# Side-chain preferences at a minibinder interface with VapC45

A tyrosine near the C-terminus, surrounded by leucine and isoleucine side chains, marks a largely helical site on the VapC45 PIN like domain-containing protein from Cyanophyceae. Variants of an 86-residue minibinder are ranked against this target, each carrying one swap relative to the best design so far, the current lead. All structures and effects on binding are judgments of a prediction model, computed rather than measured.

Target sequence: MTETEPKQTVFFIDRCLGCVTVASALQKAGITVAIHDDHFPQGARDEEWLPEVGKRGWIVLTKDSRIARRTSERLAVASSNIRMFVLTSQKLSGQDMIEAFRKAFPAMREFAREHPSPFIAKVYQDGKVKEWKTHNDLLTELNQYIGL

Starting binder: DEDETFREMRPLINLTVEISTKLIKERGPENFTSEQVKEIAKSILYNLTKEYRVPTSDLFIDMVGEKFAQKFMREYRLKKALGIKN

Predicted starting complex, target first:
């Protein structure tokens, strides 16, 4: 088998997480980043960009806890085959968010390598990563929705 | 309680089931393997999602196809075992 260069892991930053400043800081820390507005119109709805991000195999970073709480949002993540990391604290400054993801980066990379898509995991301010909705959890929710 | 995306998908799932069932029954369900039944449903759903521009993924299409095939084959085998005509 011919050895090939592994595909570089890309972290997609949604509009809720932020802007060029967050992306620049993560890039300086060695994280390959894609920014929502570079790839999708500013008015793009989740159902429009999630499937494309899933097809590209990009891993979503967000602070939007509504995705974790709402069944419709979890179904969209699952049906798009998304790997997602959600920052758990809602009141962090931009610098605190950057530092949280920077601290978490090795754990997020290892988590994504060890867990099949789709999944949702939580990122804590201290850099800890914990599973929240696994591949099996999300596929169970999809199967219940399909209902056949 | 579903968002707009999944409201648009529900009718397409229902149509997929209807069209797939009719096609297989017209052609003779005994002529299809479970995998062929699955692939028919996947193809129909895929074409419907493209026609109606409802975003989806290969994962979702595969899950619908698998669930349809399991349901269809279970019902077909039961009816055959009981001697019930279609």
């Amino acid at each position: 088998m011919t050895e090939t260069e592994p595909k570089q892991t890309v972290f997609f930053i949604d509009r809720c997480l932020g802007c060029v400043t967050v992306a620049s800081a993560l890039q300086k820390a060695g994280i390959t980043v894609a920014i929502h507005d570079d790839h999708f119109p500013q008015g793009a709805r989740d159902e429009e960009w999630l499937p494309e991000v899933g097809k590209r195999g990009w891993i979503v970073l967000t602070k939007d806890s509504r995705i974790a709480r709402r069944t419709s949002e979890r179904l969209a993540v699952a049906s798009s085959n998304i790997r997602m990391f959600v920052l758990t604290s809602q009141k962090l400054s931009g610098q605190d968010m950057i530092e949280a993801f920077r601290k978490a980066f090795p754990a997020m990379r290892e988590f994504a390598r060890e867990h099949p898509s789709p999944f949702i995991a939580k990122v804590y301010q201290d850099g800890k990563v914990k599973e929240w909705k696994t591949h099996n959890d999300l596929l169970t929710e999809l199967n219940q929705y399909i209902g056949l | 309680d579903e968002d707009e995306t999944f409201r648009e998908m529900r009718p397409l799932i229902n149509l997929t089931v209807e069209i797939s069932t009719k096609l297989i029954k017209e052609r003779g369900p005994e002529n299809f393997t479970s995998e062929q039944v699955k692939e028919i449903a996947k193809s129909i759903l895929y074409n419907l999602t493209k026609e109606y521009r409802v975003p989806t993924s290969d994962l979702f299409i595969d899950m619908v196809g698998e669930k349809f095939a399991q349901k269809f084959m279970r019902e077909y085998r039961l009816k055959k075992a009981l001697g019930i005509k279609n």

## Helix 3 and the preceding loop

Step 1 is K67L, in binder helix 3. By the model's reckoning, this variant is a far weaker binder than the starting design. Binder Lys67 lies against target Ile146 and Leu148, whereas the leucine variant cannot be placed reliably on the target. Leucine might seem suited to such nonpolar neighbors, so the result suggests that the length or charged tip of lysine matters. Lys67 stays.

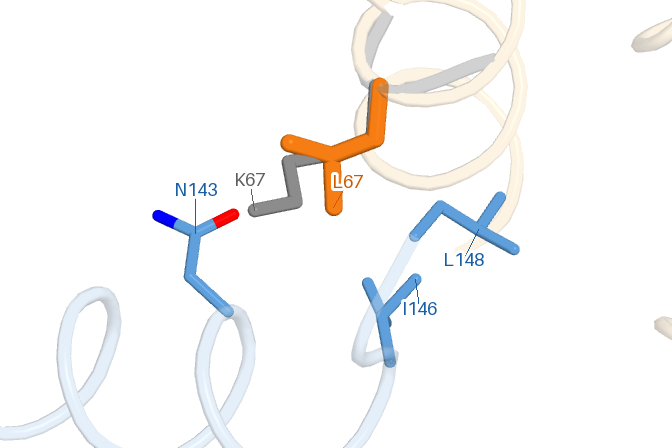
K67L laid onto the earlier pose, with the old side chain in gray, the new one in orange, and target Asn143, Ile146 and Leu148 in blue. These views use one predicted model apiece and draw its polar contacts as dashes; a bond that most other predictions lack is treated as absent in the text.

Step 2 looks at S57D, in the loop before helix 3, and the predicted binding verdict is unfavorable. Binder Ser57 hydrogen-bonds to the backbone of target Ser79 and rests against Ser80. With aspartate, the model finds no dependable pose. A larger, charged group may be hard to accommodate so near the target backbone, and serine is kept.

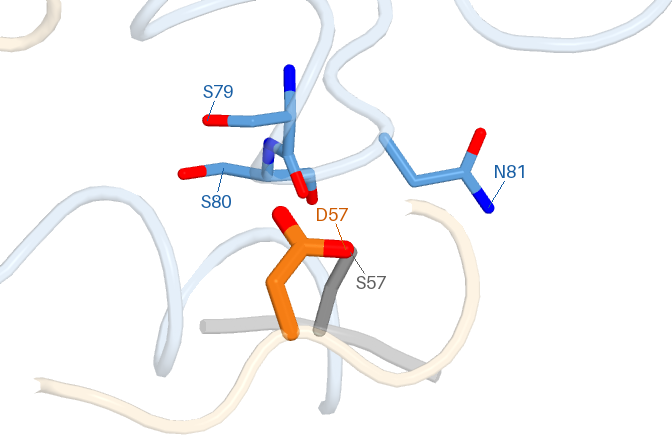
S57D superimposed on the earlier pose, beside target Ser79, Ser80 and Asn81.

## Helix 1

Step 3 introduces F6V. Carrying it, the binder is predicted to be about unchanged in binding. Binder Phe6 contacts target Leu75, Ser79 and Tyr145. Valine trades Ser79 for Ala76 and keeps the rest, including a backbone hydrogen bond to Tyr145. A smaller hydrophobic group apparently serves about as well as the ring, but without a gain the current lead retains Phe6.

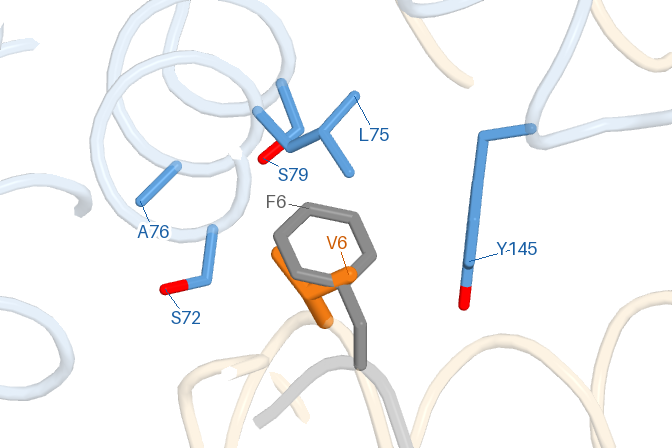
F6V among target Ser72, Leu75, Ala76, Ser79 and Tyr145.

Step 4 is E2L, and the computed call is far better. Binder Glu2 has no stable contact with the target, while leucine settles against target Asp46, Glu47, Ser72, Glu73 and Ala76. Binder Asp1 also gains a backbone hydrogen bond to target Glu47. This acidic patch probably repels glutamate, whereas leucine can cover the alanine and the carbon portions of the acidic side chains. E2L is carried forward in the current lead.

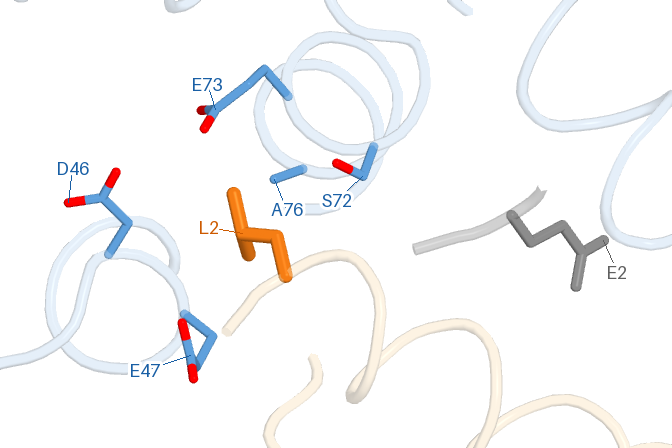
E2L with the old binder laid onto the new pose, near target Asp46, Glu47, Ser72, Glu73 and Ala76.

In step 5, swapping in I19L is expected to leave an about equally good binder. Neither isoleucine nor leucine makes lasting contact with the target from this point on helix 1. A conservative change away from the interface plausibly has little to act on, and it is not adopted.

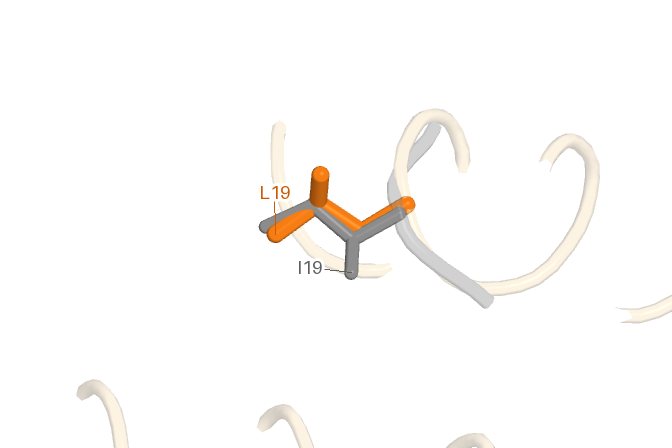
I19L, with no target residue close enough to be drawn.

Step 6 is V17F. By the model's reckoning, the variant binds more weakly than the current lead. Binder Val17 sits against target Leu148, but phenylalanine loses that contact and only grazes Ile146. The ring is probably too bulky to fit as valine does beside the end of the target chain, so valine remains.

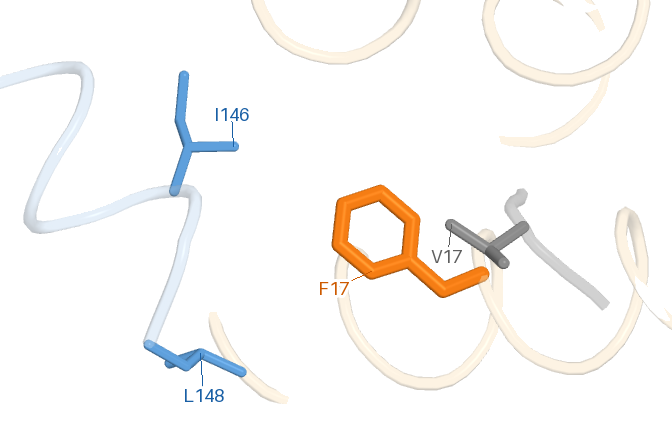
V17F next to target Ile146 and Leu148.

## Contacts around target Ser72 and Ser79

Step 7 looks at F60H, in helix 3, and the modelled verdict is strongly unfavorable. Binder Phe60 spans target Ser79, Leu142, Tyr145 and Ile146. Histidine holds only Ser79 and Ile146, and a new contact between binder Leu59 and target Ser79 does not compensate. The smaller, more polar ring appears to be a poor match for this hydrophobic surface. Phe60 is retained.

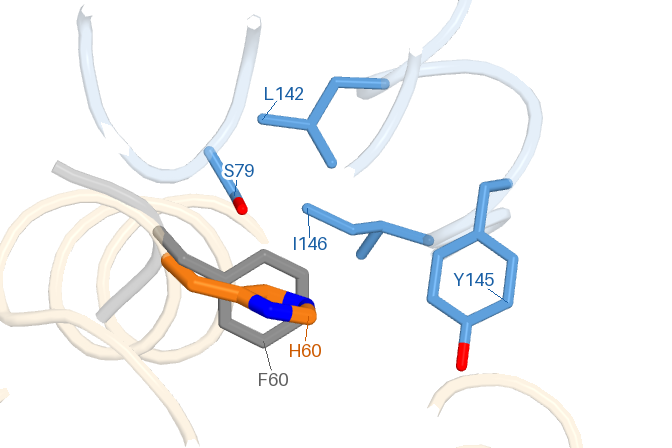
F60H against target Ser79, Leu142, Tyr145 and Ile146.

Step 8 introduces L2N, at the start of helix 1. Carrying it, the binder is greatly impaired in predicted binding relative to the current lead. The broad contact of binder Leu2 with the acidic patch shrinks to a glancing touch on target Ser72, and binder Asp1 loses its backbone hydrogen bond to target Glu47. Binder Asp3, Arg10 and Pro55 gain packing on target Ser72, Tyr145 and Pro51, respectively, without making up the loss.

Asparagine is uncharged and close to leucine in size, so the benefit of leucine seems to depend on its nonpolar surface, beyond any relief of charge repulsion. Leu2 stays.

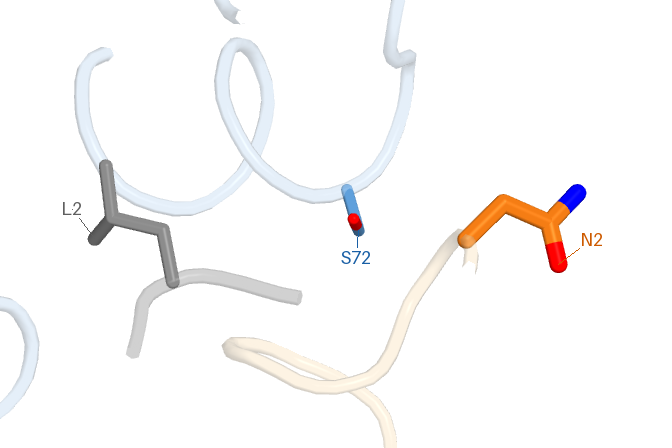
L2N near target Ser72, with the old binder laid onto the new pose.

Step 9 is S57H, and the computed call is far worse. In the current lead, binder Ser57 hydrogen-bonds from its loop to the backbone of target Ser79. The histidine variant yields no trustworthy pose, so its contacts cannot be read. Together with the aspartate result, this suggests a tight space suited to a small hydroxyl side chain, and the swap is dropped.

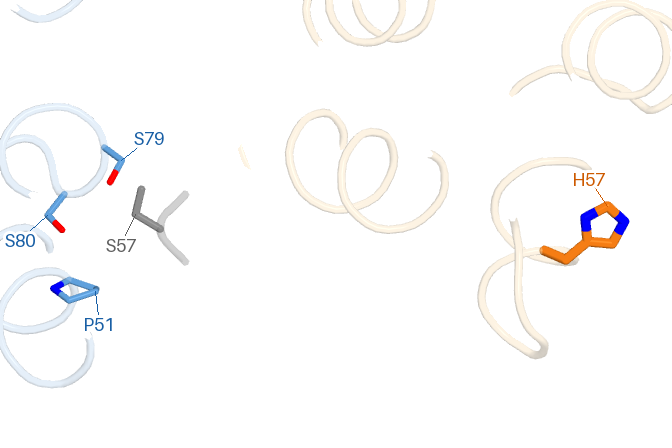
S57H superimposed on the earlier pose, with target Pro51, Ser79 and Ser80.

## Helix 3 against the target's C-terminal helix

In step 10, swapping in K67H is expected to leave a weaker binder. In the current lead, binder Lys67 lies along target Ile146 and Leu148 and hydrogen-bonds to the Leu148 backbone. Histidine keeps that packing and adds contact with target Asn143, but its hydrogen bond goes to Asn143 instead. Because Leu148 ends the target chain as modelled, a long, positively charged side chain may suit it in a way that neither histidine nor leucine can. Lysine is kept.

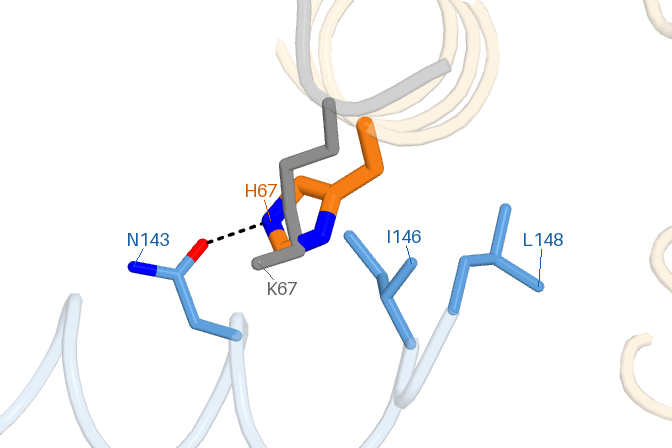
K67H beside target Asn143, Ile146 and Leu148.

Step 11 is M63L. By the model's reckoning, this variant is a stronger binder than the current lead. Binder Met63 touches target Leu139, Leu142 and Ile146. Leucine keeps Leu142 and Ile146 but gives up Leu139, while binder Leu59 gains contact with target Ser79. The contacts alone do not explain the gain, although a less flexible side chain may cost less to fix in place. M63L joins E2L in the current lead.

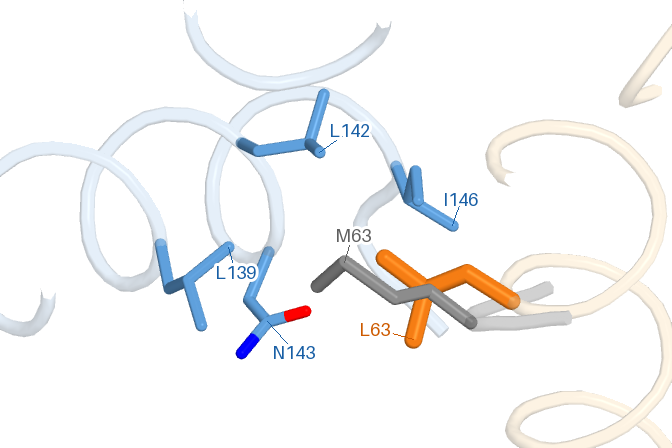
M63L facing target Leu139, Leu142, Asn143 and Ile146.

## The interface rim and the binder's ends

Step 12 looks at D3L, in helix 1, and the predicted verdict is unfavorable. In the current lead, binder Asp3 forms a salt bridge with target Arg70 and a hydrogen bond with Ser72. Leucine can make neither and simply rests on Ser72, and binder Leu59 loses its contact with target Ser79. Position 3 thus appears to call for polar chemistry, even though the position next to it favors leucine. Asp3 remains.

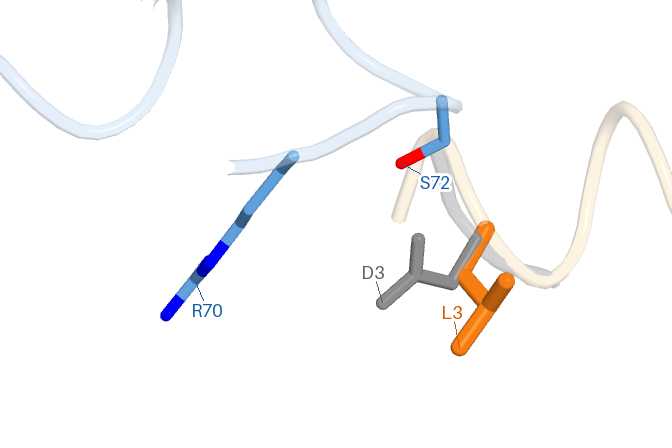
D3L with target Arg70 and Ser72.

Step 13 introduces L59S, early in helix 3. Carrying it, the binder is essentially unchanged in computed binding. Binder Leu59 leans on target Ser79 and Asn81, and serine replaces this packing with a hydrogen bond to the Ser79 backbone. One interaction may roughly offset the other at this polar edge. The swap is not taken up.

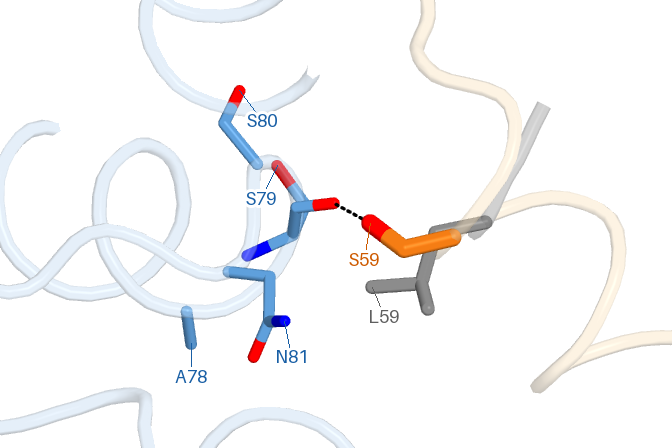
L59S alongside target Ala78, Ser79, Ser80 and Asn81.

Step 14 is K71R, further along helix 3, and the computed call is no real difference. Binder Lys71 contacts target Leu148, while arginine only brushes Gly147 and Leu148. Either the lost packing matters little or the preserved positive charge is enough. The current lead keeps lysine.

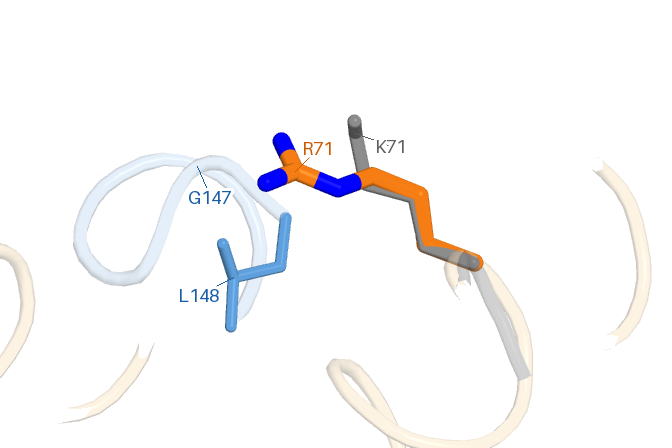
K71R near target Gly147 and Leu148.

In step 15, swapping in L59F is expected to leave a stronger binder. Where binder Leu59 meets target Ser79 and Asn81, phenylalanine keeps Asn81 and exchanges Ser79 for Leu139. Since serine and leucine perform alike here, the gain plausibly comes from the larger ring reaching a nonpolar surface that binder position 63 no longer covers. L59F is carried forward with E2L and M63L.

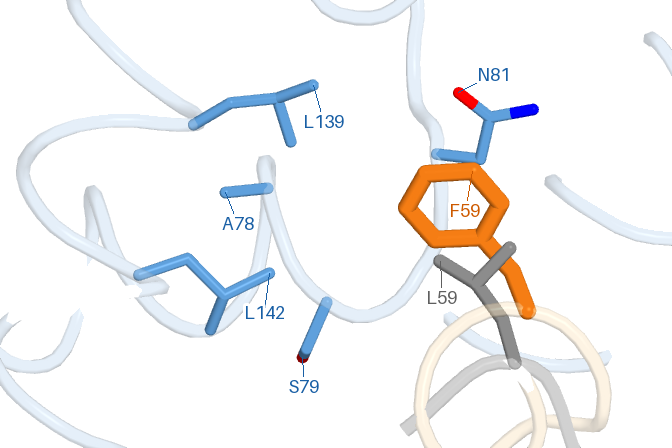
L59F among target Ala78, Ser79, Asn81, Leu139 and Leu142.

Step 16 is K85D, in the binder's C-terminal loop. By the model's reckoning, the variant binds about as well as the current lead. Neither side chain engages the target consistently, which probably explains why even a charge reversal has little effect. Lys85 is left in place.

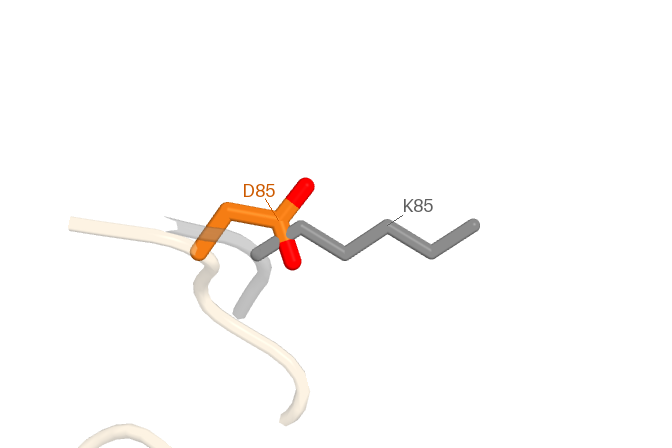
K85D, with no target residue near enough to appear.

Step 17 looks at V17I, in helix 1, and the modelled verdict is neutral. Isoleucine sits against target Leu148 just as valine does. The position seems to accept a slightly larger branched side chain, though not the phenylalanine ring tried earlier. Valine stays.

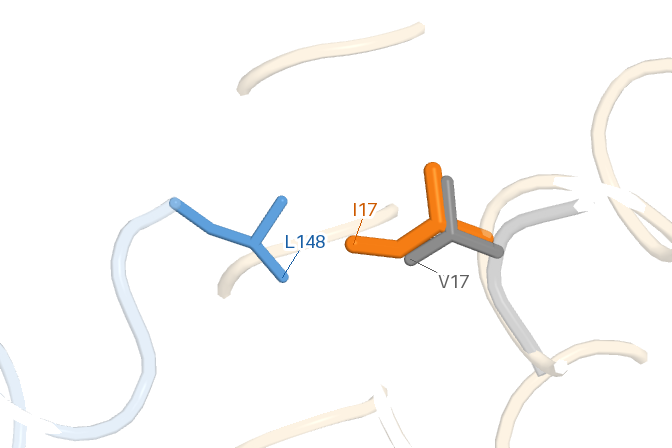
V17I against target Leu148.

Step 18 introduces L2E, which restores the starting residue. Carrying it, the binder is greatly impaired in predicted binding relative to the current lead. Binder Leu2 covers target Asp46, Glu47, Ser72, Glu73 and Ala76, whereas glutamate holds no steady contact. The hydrogen bonds from binder Asp1 to target Glu47 and from binder Asp3 to target Ser72 disappear, as does the contact of binder Ser57 with target Pro51.

New packing of binder Arg10 on target Tyr145 and binder Pro55 on target Glu48 does not offset this. The acidic patch again appears to disfavor a carboxylate, even with Phe59 and Leu63 in the binder, and leucine is retained.

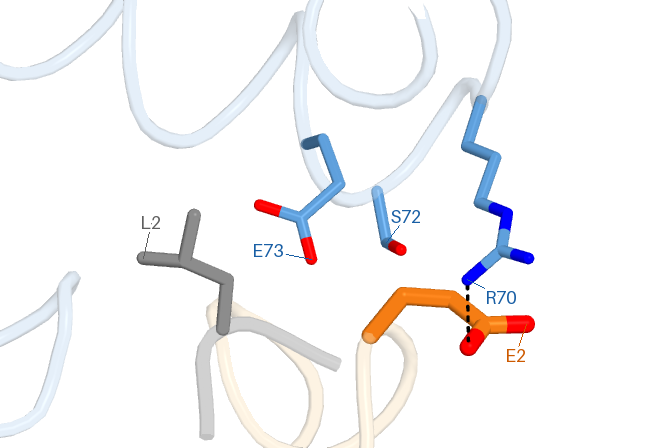
L2E with the old binder laid onto the new pose, near target Arg70, Ser72 and Glu73.

## The whole interface

The best design overall combines E2L, L59F and M63L. It is predicted to bind far better than the starting design, and its interface is modelled with confidence.

Final binder: DLDETFREMRPLINLTVEISTKLIKERGPENFTSEQVKEIAKSILYNLTKEYRVPTSDFFIDLVGEKFAQKFMREYRLKKALGIKN

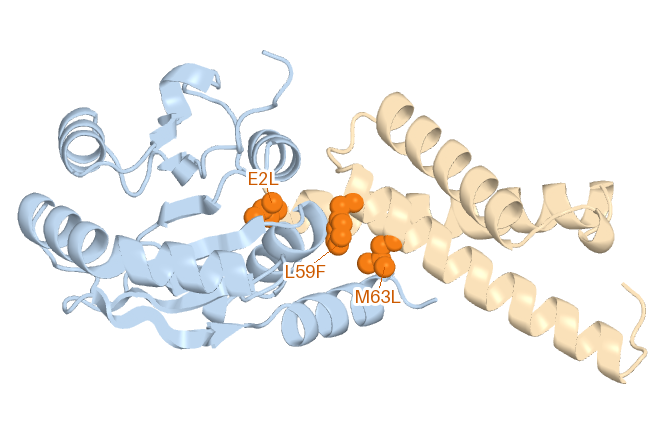
The final complex, with the target in pale blue, the binder in pale orange, and the side chains changed by E2L, L59F and M63L as orange spheres.

The predictions favor hydrophobic cover from helix 3 over target Leu139, Leu142, Tyr145 and Ile146. Binder Phe60 is central, leucine is preferred to methionine at position 63, and phenylalanine does best of the residues tried at 59. On helix 1, they favor leucine at position 2, against target Ala76 and the surrounding acidic side chains. Binder Arg10 and Val64 also contact the target's C-terminal helix, but their contribution is untested.

Around this packing, the predictions favor specific polar residues in the binder: aspartate at position 3 near target Arg70 and Ser72, a small serine at 57 for the target's Ser79 backbone, and lysine at 67 beside target Leu148. There is latitude at binder position 6 (phenylalanine or valine), 17 (valine or isoleucine) and 71 (lysine or arginine), and the swaps at 19 and 85, away from the interface, make little difference.

For predicted binding, the binder residues most important to avoid are glutamate or asparagine at position 2, histidine at 57 or 60, and leucine at 67. Leucine at 3, phenylalanine at 17, aspartate at 57 and histidine at 67 carry smaller but clear predicted penalties.